# Fitting a nanobody to a BrnT family toxin

The starting design is a 114-residue nanobody (VHH) modelled against a BrnT family toxin from an Alphaproteobacteria bacterium. Its CDR2 lies across a strand and a neighbouring helix of the target, with CDR1 and CDR3 making contacts alongside.

Target sequence: MDEISKASYEEFDWHDEKRKTNINKHKIDFVDATRDIFPFIHVIIPARKEGDEQRYKAIGESNGNIITVIFTERNEGRLCWVISARRARKGEKDEYINIIRNGQQKEKT

Starting nanobody: QVQLVESGGGLVQAGGSLRLSCAASGSSISRYLIGWYRQAPGKQRELVAAILRVGITIYADSVKGRFTLSRDNAKNTVYLQMNSLKPEDTAVYYCNVVFNGNYWGQGTQVTVSS

Computed backbone of the complex, before any changes:
């Protein structure tokens, strides 16, 4: 939870109807969110489990906002399946900022 | 990928000021979360200040109120204004993408004398 994620997903996908409603409701396109978050510094923390699927929050920066992408992992961790994307709540912004502030510098392998 | 070069260090008396510069090439600095780090002899490298892509600045508690981080996108440069300097601020200062351990330049030495 307290780590900056280095996870790399091979693909990103979602339900097309969820993408459309997310744009209408939150003014955020999943295409933009995933393109802006995952190749750059972001934080991944677990969210509540939905049925048998573990959900996660990816918190990062997109289009001038700190945003939260809710997703689950599929295809043995290779596919990031996006469920929603929205502006980060205050607690999520605080977690993102605190991990950056308190994160340990590390040497690469 | 972005390449970053630090400058502006030197010797200064306690209470004095210095301005460090971090000039970027290869990519726009606004695409990255950029931070200043420092490493004093015998200590681990620590984050001093960072500027988020959205423009929010973050400071270590030890420098808050004394140091100001700014970004000039037109010059592709990040600045660290260091005021009210203390001997404890003596360190090599590095500019880097936050949590990028792959690329540490030579840094710029800041020495604060009593």
């Amino acid at each position: 939870m307290d780590e900056i994620s280095k996870a790399s997903y091979e693909e990103f996908d979602w339900h097309d109807e969820k993408r459309k409603t997310n744009i209408n409701k939150h003014k955020i396109d999943f295409v933009d969110a995933t393109r802006d978050i995952f190749p750059f510094i972001h934080v991944i923390i677990p969210a509540r489990k939905e049925g048998d699927e573990q959900r996660y929050k990816a918190i990062g920066e997109s289009n001038g906002n700190i945003i939260t992408v809710i997703f689950t992992e599929r295809n043995e961790g290779r596919l990031c399946w996006v469920i929603s994307a929205r502006r980060a709540r205050k607690g999520e912004k605080d977690e993102y900022i605190n991990i950056i502030r308190n994160g340990q510098q590390k040497e690469k392998t | 990928q972005v390449q970053l070069v630090e400058s502006g260090g030197g010797l200064v008396q306690a209470g004095g000021s210095l301005r460090l510069s971090c000039a970027a090439s290869g990519s726009s600095i606004s695409r990255y979360l950029i931070g200043w780090y420092r490493q004093a002899p015998g200590k681990q490298r620590e984050l001093v200040a960072a500027i988020l892509r959205v423009g929010i600045t973050i400071y270590a508690d030890s420098v808050k109120g004394r140091f100001t981080l700014s970004r000039d996108n037109a010059k592709n440069t990040v600045y660290l204004q260091m005021n009210s300097l203390k001997p404890e601020d003596t360190a090599v200062y590095y500019c880097n993408v936050v949590f990028n351990g792959n690329y540490w330049g030579q840094g710029t030495q800041v020495t604060v004398s009593s």

Numbering runs sequentially along each chain and follows no antibody scheme. In CDR2, Arg53 and Val54 form backbone hydrogen bonds with the target's Glu61, while Leu52 and Ile58 rest against the helix. Leu33 of CDR1 and Phe99 of CDR3 both meet the target's Ile41 and Ile100.

All structures and effects described here come from computation, not experiment. Each candidate is built on the best design so far and compared with it.

## The strand at Glu61 and the patch at Ile41

The first candidate, L33I/V54I/N100Q, is predicted to stabilize the complex. Ile54 keeps the backbone hydrogen bond to the target's Glu61 and the packing on Gly64 and Asn65, and its extra carbon reaches Ile66. In CDR3, Gln100 meets the target's Ile41, where the shorter asparagine had no steady partner. Ile33 holds on to Ile41 but loses the target's Ile100. The added reach may explain the gain, though no mutation can be credited alone. All three carry forward.

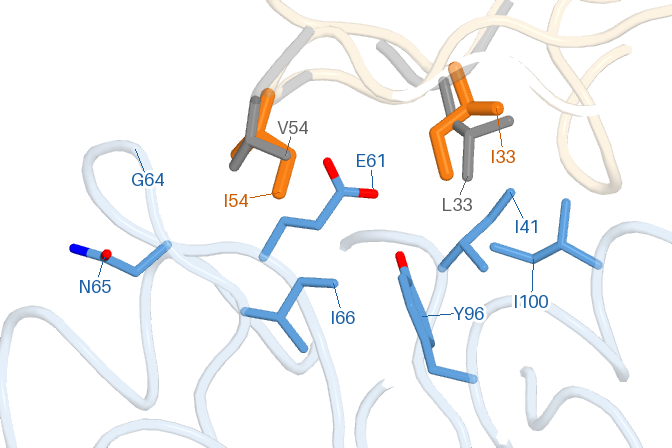
V54I and L33I near the target's Ile41, Glu61, Ile66 and Ile100, with old side chains gray, new ones orange and target residues blue. Each close-up shows one of several predicted models, with close polar atoms joined by dashes; a bond that most other predictions lack is treated as absent in the text.

L52I/R53S is predicted to destabilize the complex severely, leaving no reliable binding pose. Leu52 had packed on the target's Glu61 and Ile100, and Arg53 had lain against Phe40 while hydrogen bonding to the backbone of Asp36 and Glu61. Serine is too short to span that site, and isoleucine branches closer to the backbone than leuc does. Either could be responsible, and neither is kept.

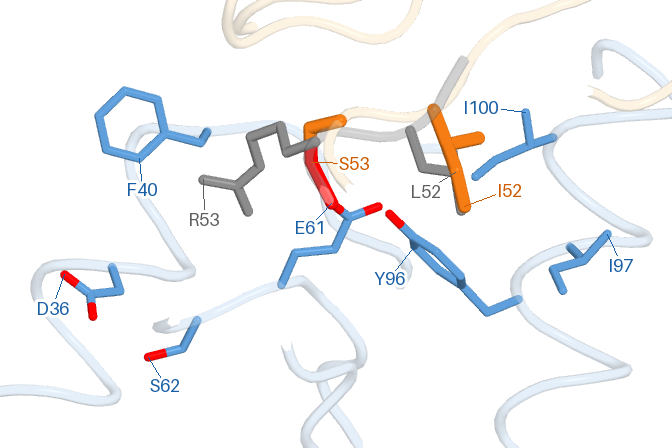
R53S and L52I beside the target's Asp36, Phe40, Glu61 and Ile100.

With I33A/G101S/N102R, the prediction is a less stable complex. The pose shifts, and Ala33 loses the contact isoleucine made with the target's Ile41. Neither new CDR3 residue finds a steady partner. Lost hydrophobic packing is a plausible cause, although replacing the flexible Gly101 could also matter. The candidate is dropped.

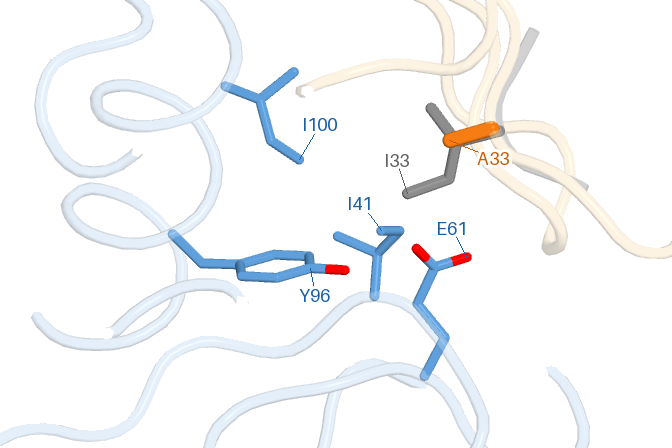
I33A facing the target's Ile41, Tyr96 and Ile100.

I58E/F99I/Q100Y brings a large predicted loss of stability, and the model cannot place the nanobody with confidence. Ile58 had packed on the target's Ile97, Ile100 and Arg101, a largely greasy surface that would seem a poor home for glutamate. Phe99 had stretched from the target's Ile4 to Gln104, and Gln100 had touched Ile41. With all three changed, the cause stays unresolved and the mutations are discarded.

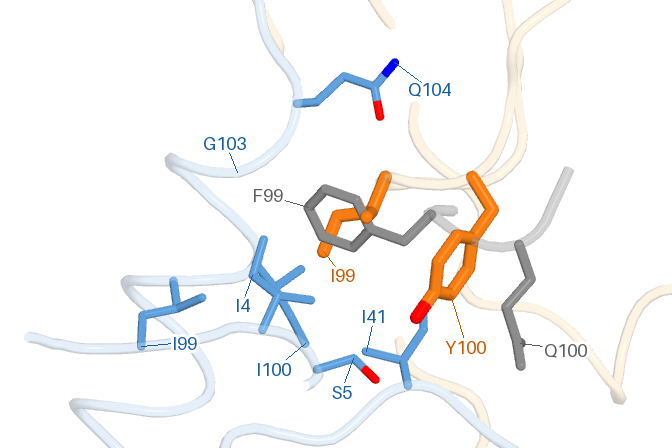
F99I and Q100Y near the target's Ile4, Ile41, Ile100 and Gln104.

## The helix and the loop beyond it

A50M is predicted to make the complex more stable. Alanine at this CDR2 position made no steady contact, whereas methionine reaches the target's Ile97 and Ile100. A long, flexible, nonpolar side chain probably fills spare room against the helix. The pose also shifts: the binder's Leu47 and Asn96 gain hydrogen bonds to the target's Gln105 and Gln104 respectively, and Leu52 meets Ile66, while Ile54 and Ile58 give up some packing. Met50 joins the best design so far.

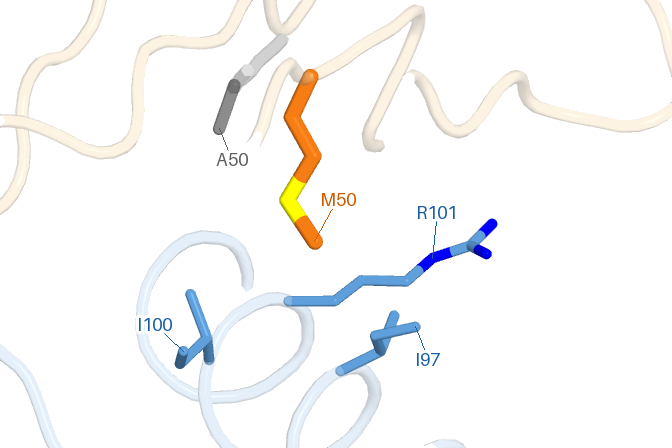
A50M against the target's Ile97, Ile100 and Arg101.

N96T, at the base of CDR3, sharply destabilizes the modelled complex. Threonine loses asparagine's hydrogen bond and packing with the target's Gln104. As the pose moves, the binder's Tyr37 and Leu47 also let go of Gln105, though some packing is gained elsewhere. Threonine branches near the backbone and may fit awkwardly here. Asn96 stays.

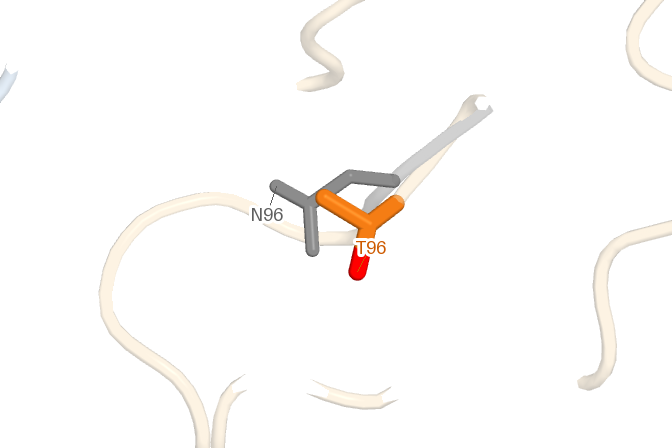
N96T, with the old binder laid onto the new pose and no target residue close enough to draw.

## The core of CDR2

For L52K, the model predicts strong destabilization and finds no dependable pose. Leu52 had packed on the target's Glu61 and Ile66. A lysine near glutamate might seem attractive, but a charge is costly to bury without a well-placed partner, and this site appears to favor leucine's compact, nonpolar shape. The mutation is set aside.

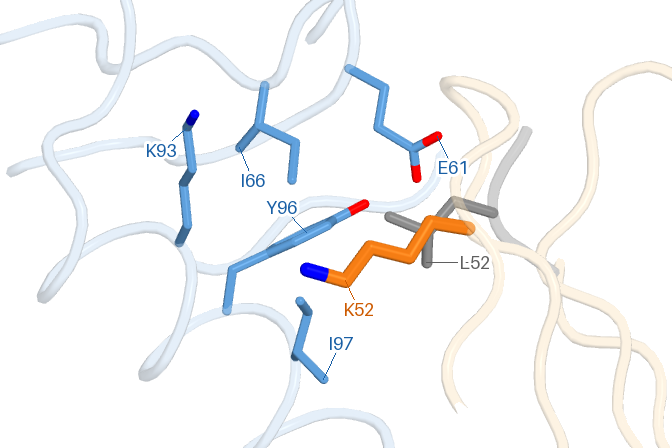
L52K laid onto the earlier design's pose, near the target's Glu61, Ile66 and Tyr96.

R53Y is also predicted to destabilize the complex greatly, with no clear pose remaining. Arginine had packed on the target's Phe40 and Glu61 and donated a hydrogen bond to the Glu61 backbone. Tyrosine offers a flat surface, but its rigid ring probably cannot reproduce that combination of reach and hydrogen bonding. Arg53 is retained.

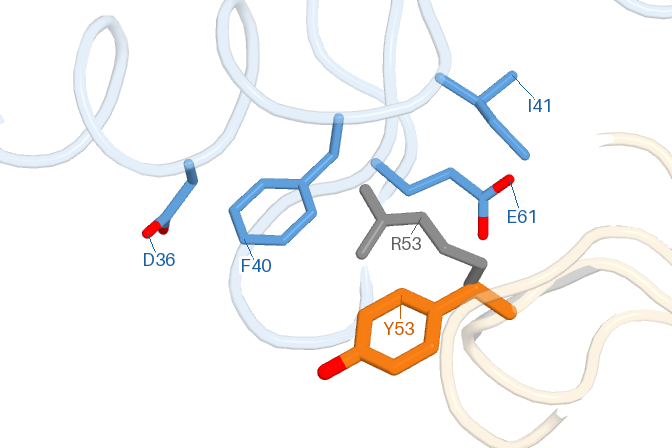
R53Y beside the target's Asp36, Phe40 and Glu61.

R53K/N96A/N102H causes a steep fall in predicted stability and again leaves the pose uncertain. Lysine preserves the charge at position 53 but lacks arginine's flat guanidinium group. The other mutations replace Asn96, which hydrogen bonded to the target's Gln104, and Asn102, which bonded to Gln104 and Glu107. The result fits a preference for arginine without isolating it, and none of the three is kept.

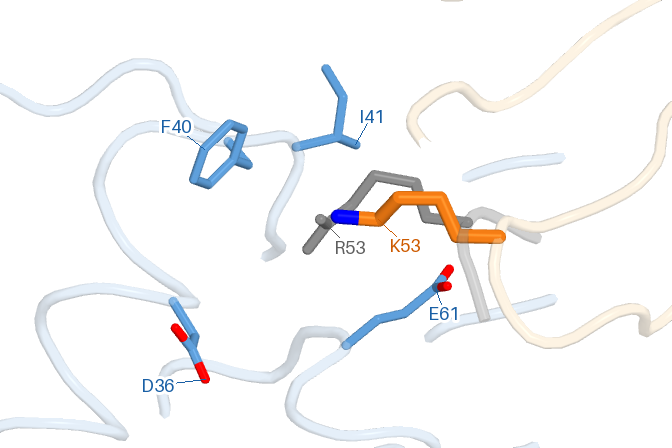
R53K near the target's Asp36, Phe40 and Glu61.

## The rim of the interface

The candidate S28P/I56E is predicted to stabilize the complex. Ile56 in CDR2 had no steady partner, and glutamate there forms a salt bridge with Lys93 on the target's helix. Position 28 stays clear of the target, though proline could stiffen CDR1. The charge pair is the more visible explanation, but the mutations are only tested together. Both carry forward.

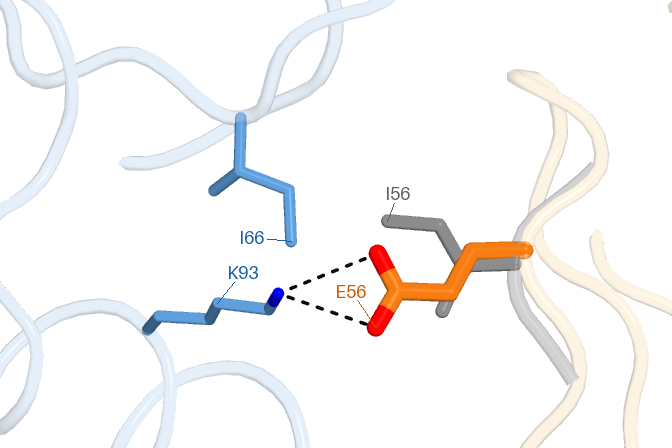
I56E with the target's Ile66 and Lys93.

N96S leaves predicted stability essentially unchanged. Serine gives up the hydrogen bond to the target's Gln104, and the binder's Tyr37 and Leu47 lose Gln105, while Met50, Ile54 and Phe99 pick up packing. Threonine lost those same contacts at far greater cost, albeit in an earlier design, so the contacts alone do not explain the difference. Threonine's branching may be the issue. The best design so far keeps Asn96.

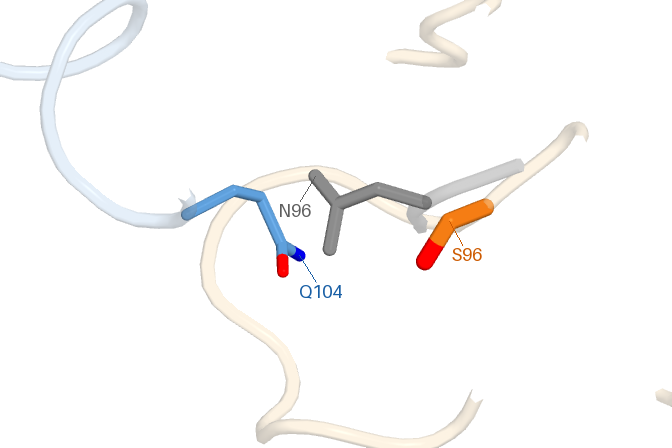
N96S and the target's Gln104.

## CDR3 and the neighbouring packing

F99S has a stabilizing effect on the predicted complex. By this stage, Phe99 only grazes the target's Pro39 and Ile41. In a shifted pose, serine packs on Ile4 and Gly103 and hydrogen bonds to the backbone of Ile100, near the end of the helix. The binder's Val98 gains the target's Ile100, and Gln100 regains Ile41, although bonds to Gln104 and Gln105 are lost. Shedding an underused ring seems to let CDR3 settle closer. Ser99 is adopted.

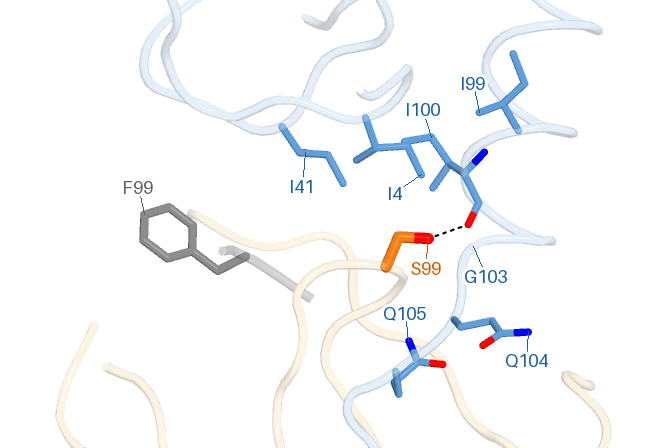
F99S near the target's Ile4, Ile100 and Gly103, with the old binder laid onto the new pose.

M50A/Q100N/G101R is predicted to destabilize the complex substantially. Ala50 only brushes the target's Ile100, where methionine packed on both Ile100 and Arg101. Asn100 trades the target's Ile41 for Glu3, and the binder's new Arg101 scarcely reaches Gly103. The pose shifts and Ser99 loses its hydrogen bond. This agrees with the earlier benefit of Met50, though the CDR3 mutations may contribute. The candidate goes no further.

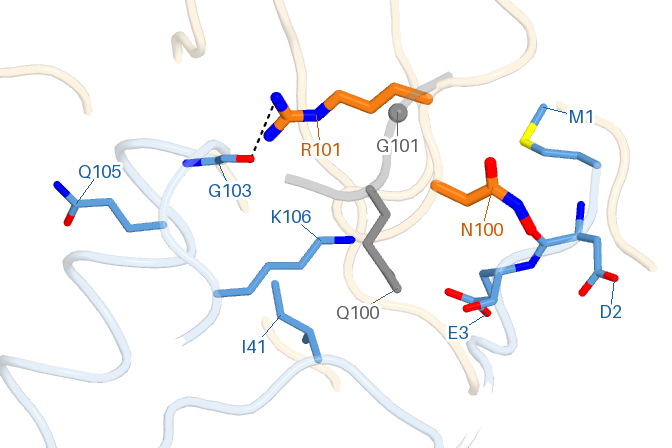
Q100N and G101R near the target's Glu3, Ile41 and Gly103.

With V98F, predicted stability drops markedly. Valine packed on the target's Ile100, whereas phenylalanine reaches Ile4, Ile41 and Gln104. Meanwhile, Ser99 loses its hydrogen bond and Gln100 loses Ile41. The ring appears to make its contacts at its neighbours' expense, so touching more of the target need not mean a better fit. Val98 remains.

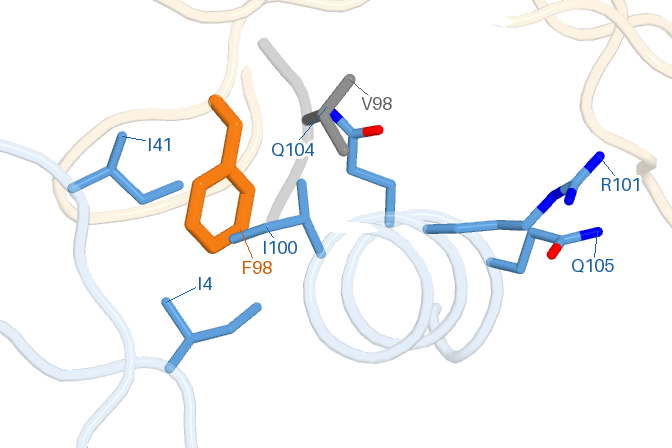
V98F among the target's Ile4, Ile41, Ile100 and Gln104.

V98W/S99T/Q100D makes the modelled complex far less stable. Tryptophan, like phenylalanine, leaves the target's Ile100 for Ile4, Ile41 and Gln104, and it also meets Gly103. In the shifted pose, Thr99 and Asp100 have no steady contacts, and new hydrogen bonds from Asn96 and Asn102 evidently fail to compensate. Crowding at position 98 is a plausible contributor. These mutations are left behind.

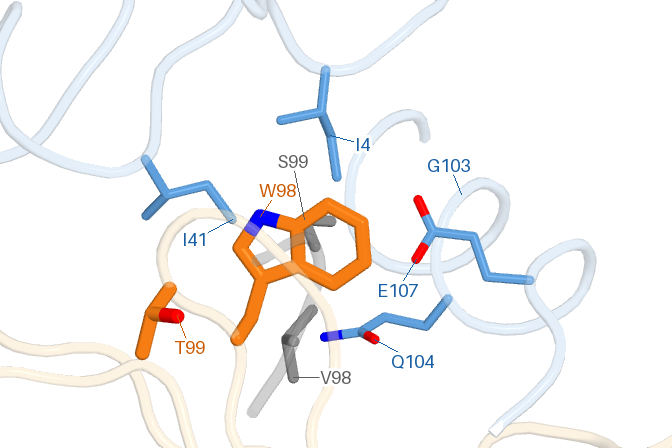
V98W and S99T near the target's Ile4, Ile41 and Gln104, with the old binder laid onto the new pose.

## CDR2 between strand and helix

L52Y is predicted to destabilize the complex heavily, and no trustworthy pose emerges. Leucine's place against the target's Glu61 and Ile66 may be too tight for an aromatic ring with a polar tip. Together with the lysine result, this suggests that both size and polarity matter at position 52. Leucine stays.

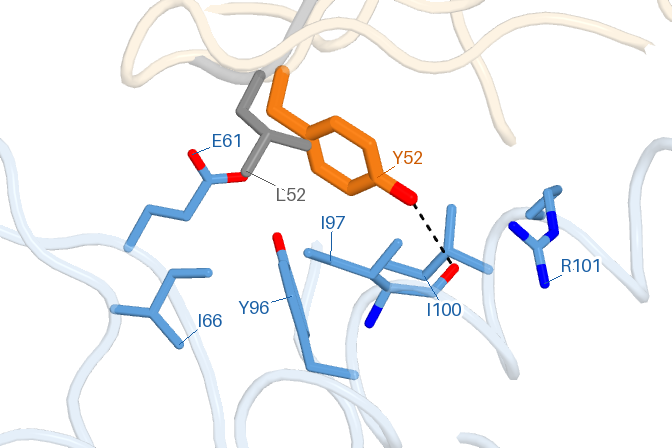
L52Y near the target's Glu61, Ile66, Tyr96 and Ile100.

## The assembled interface

The best design overall is the one produced by F99S, carrying S28P/L33I/A50M/V54I/I56E/F99S/N100Q. It is predicted to form a far more stable complex than the starting nanobody, with a confidently modelled interface.

Final nanobody: QVQLVESGGGLVQAGGSLRLSCAASGSPISRYIIGWYRQAPGKQRELVAMILRIGETIYADSVKGRFTLSRDNAKNTVYLQMNSLKPEDTAVYYCNVVSQGNYWGQGTQVTVSS

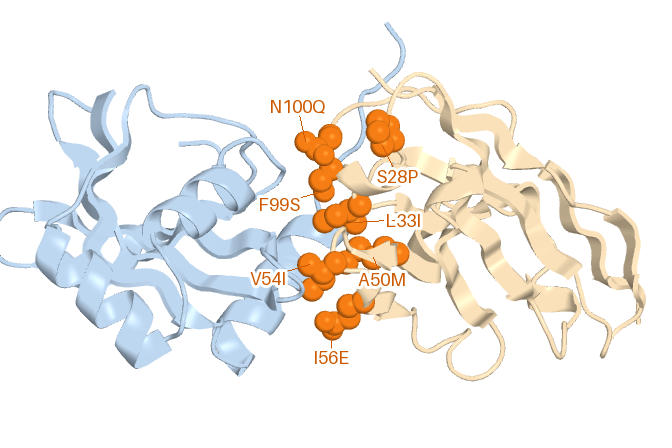
The whole final complex, with the target pale blue, the binder pale orange and side chains that differ from the start as orange spheres.

The predictions favor a CDR2 anchored at the target's Glu61, with leucine at binder position 52, arginine at 53 and backbone hydrogen bonds from 53 and 54. The target's Ile41, Ile97 and Ile100 suit aliphatic partners, supplied by the binder's Ile33, Met50, Ile58 and Val98. Ile54, Gln100 and a Glu56 paired with the target's Lys93 also look favorable, though each arrived with other mutations.

In CDR3, the models prefer modest side chains: valine at 98 and a serine at 99 that can bond to the backbone of the target's Ile100. Position 96 accepts asparagine or serine. The predictions argue against threonine at 96, aromatic bulk at 98, lysine or tyrosine at 52, replacing Arg53, and trimming the side chains that cover the target's hydrophobic patch.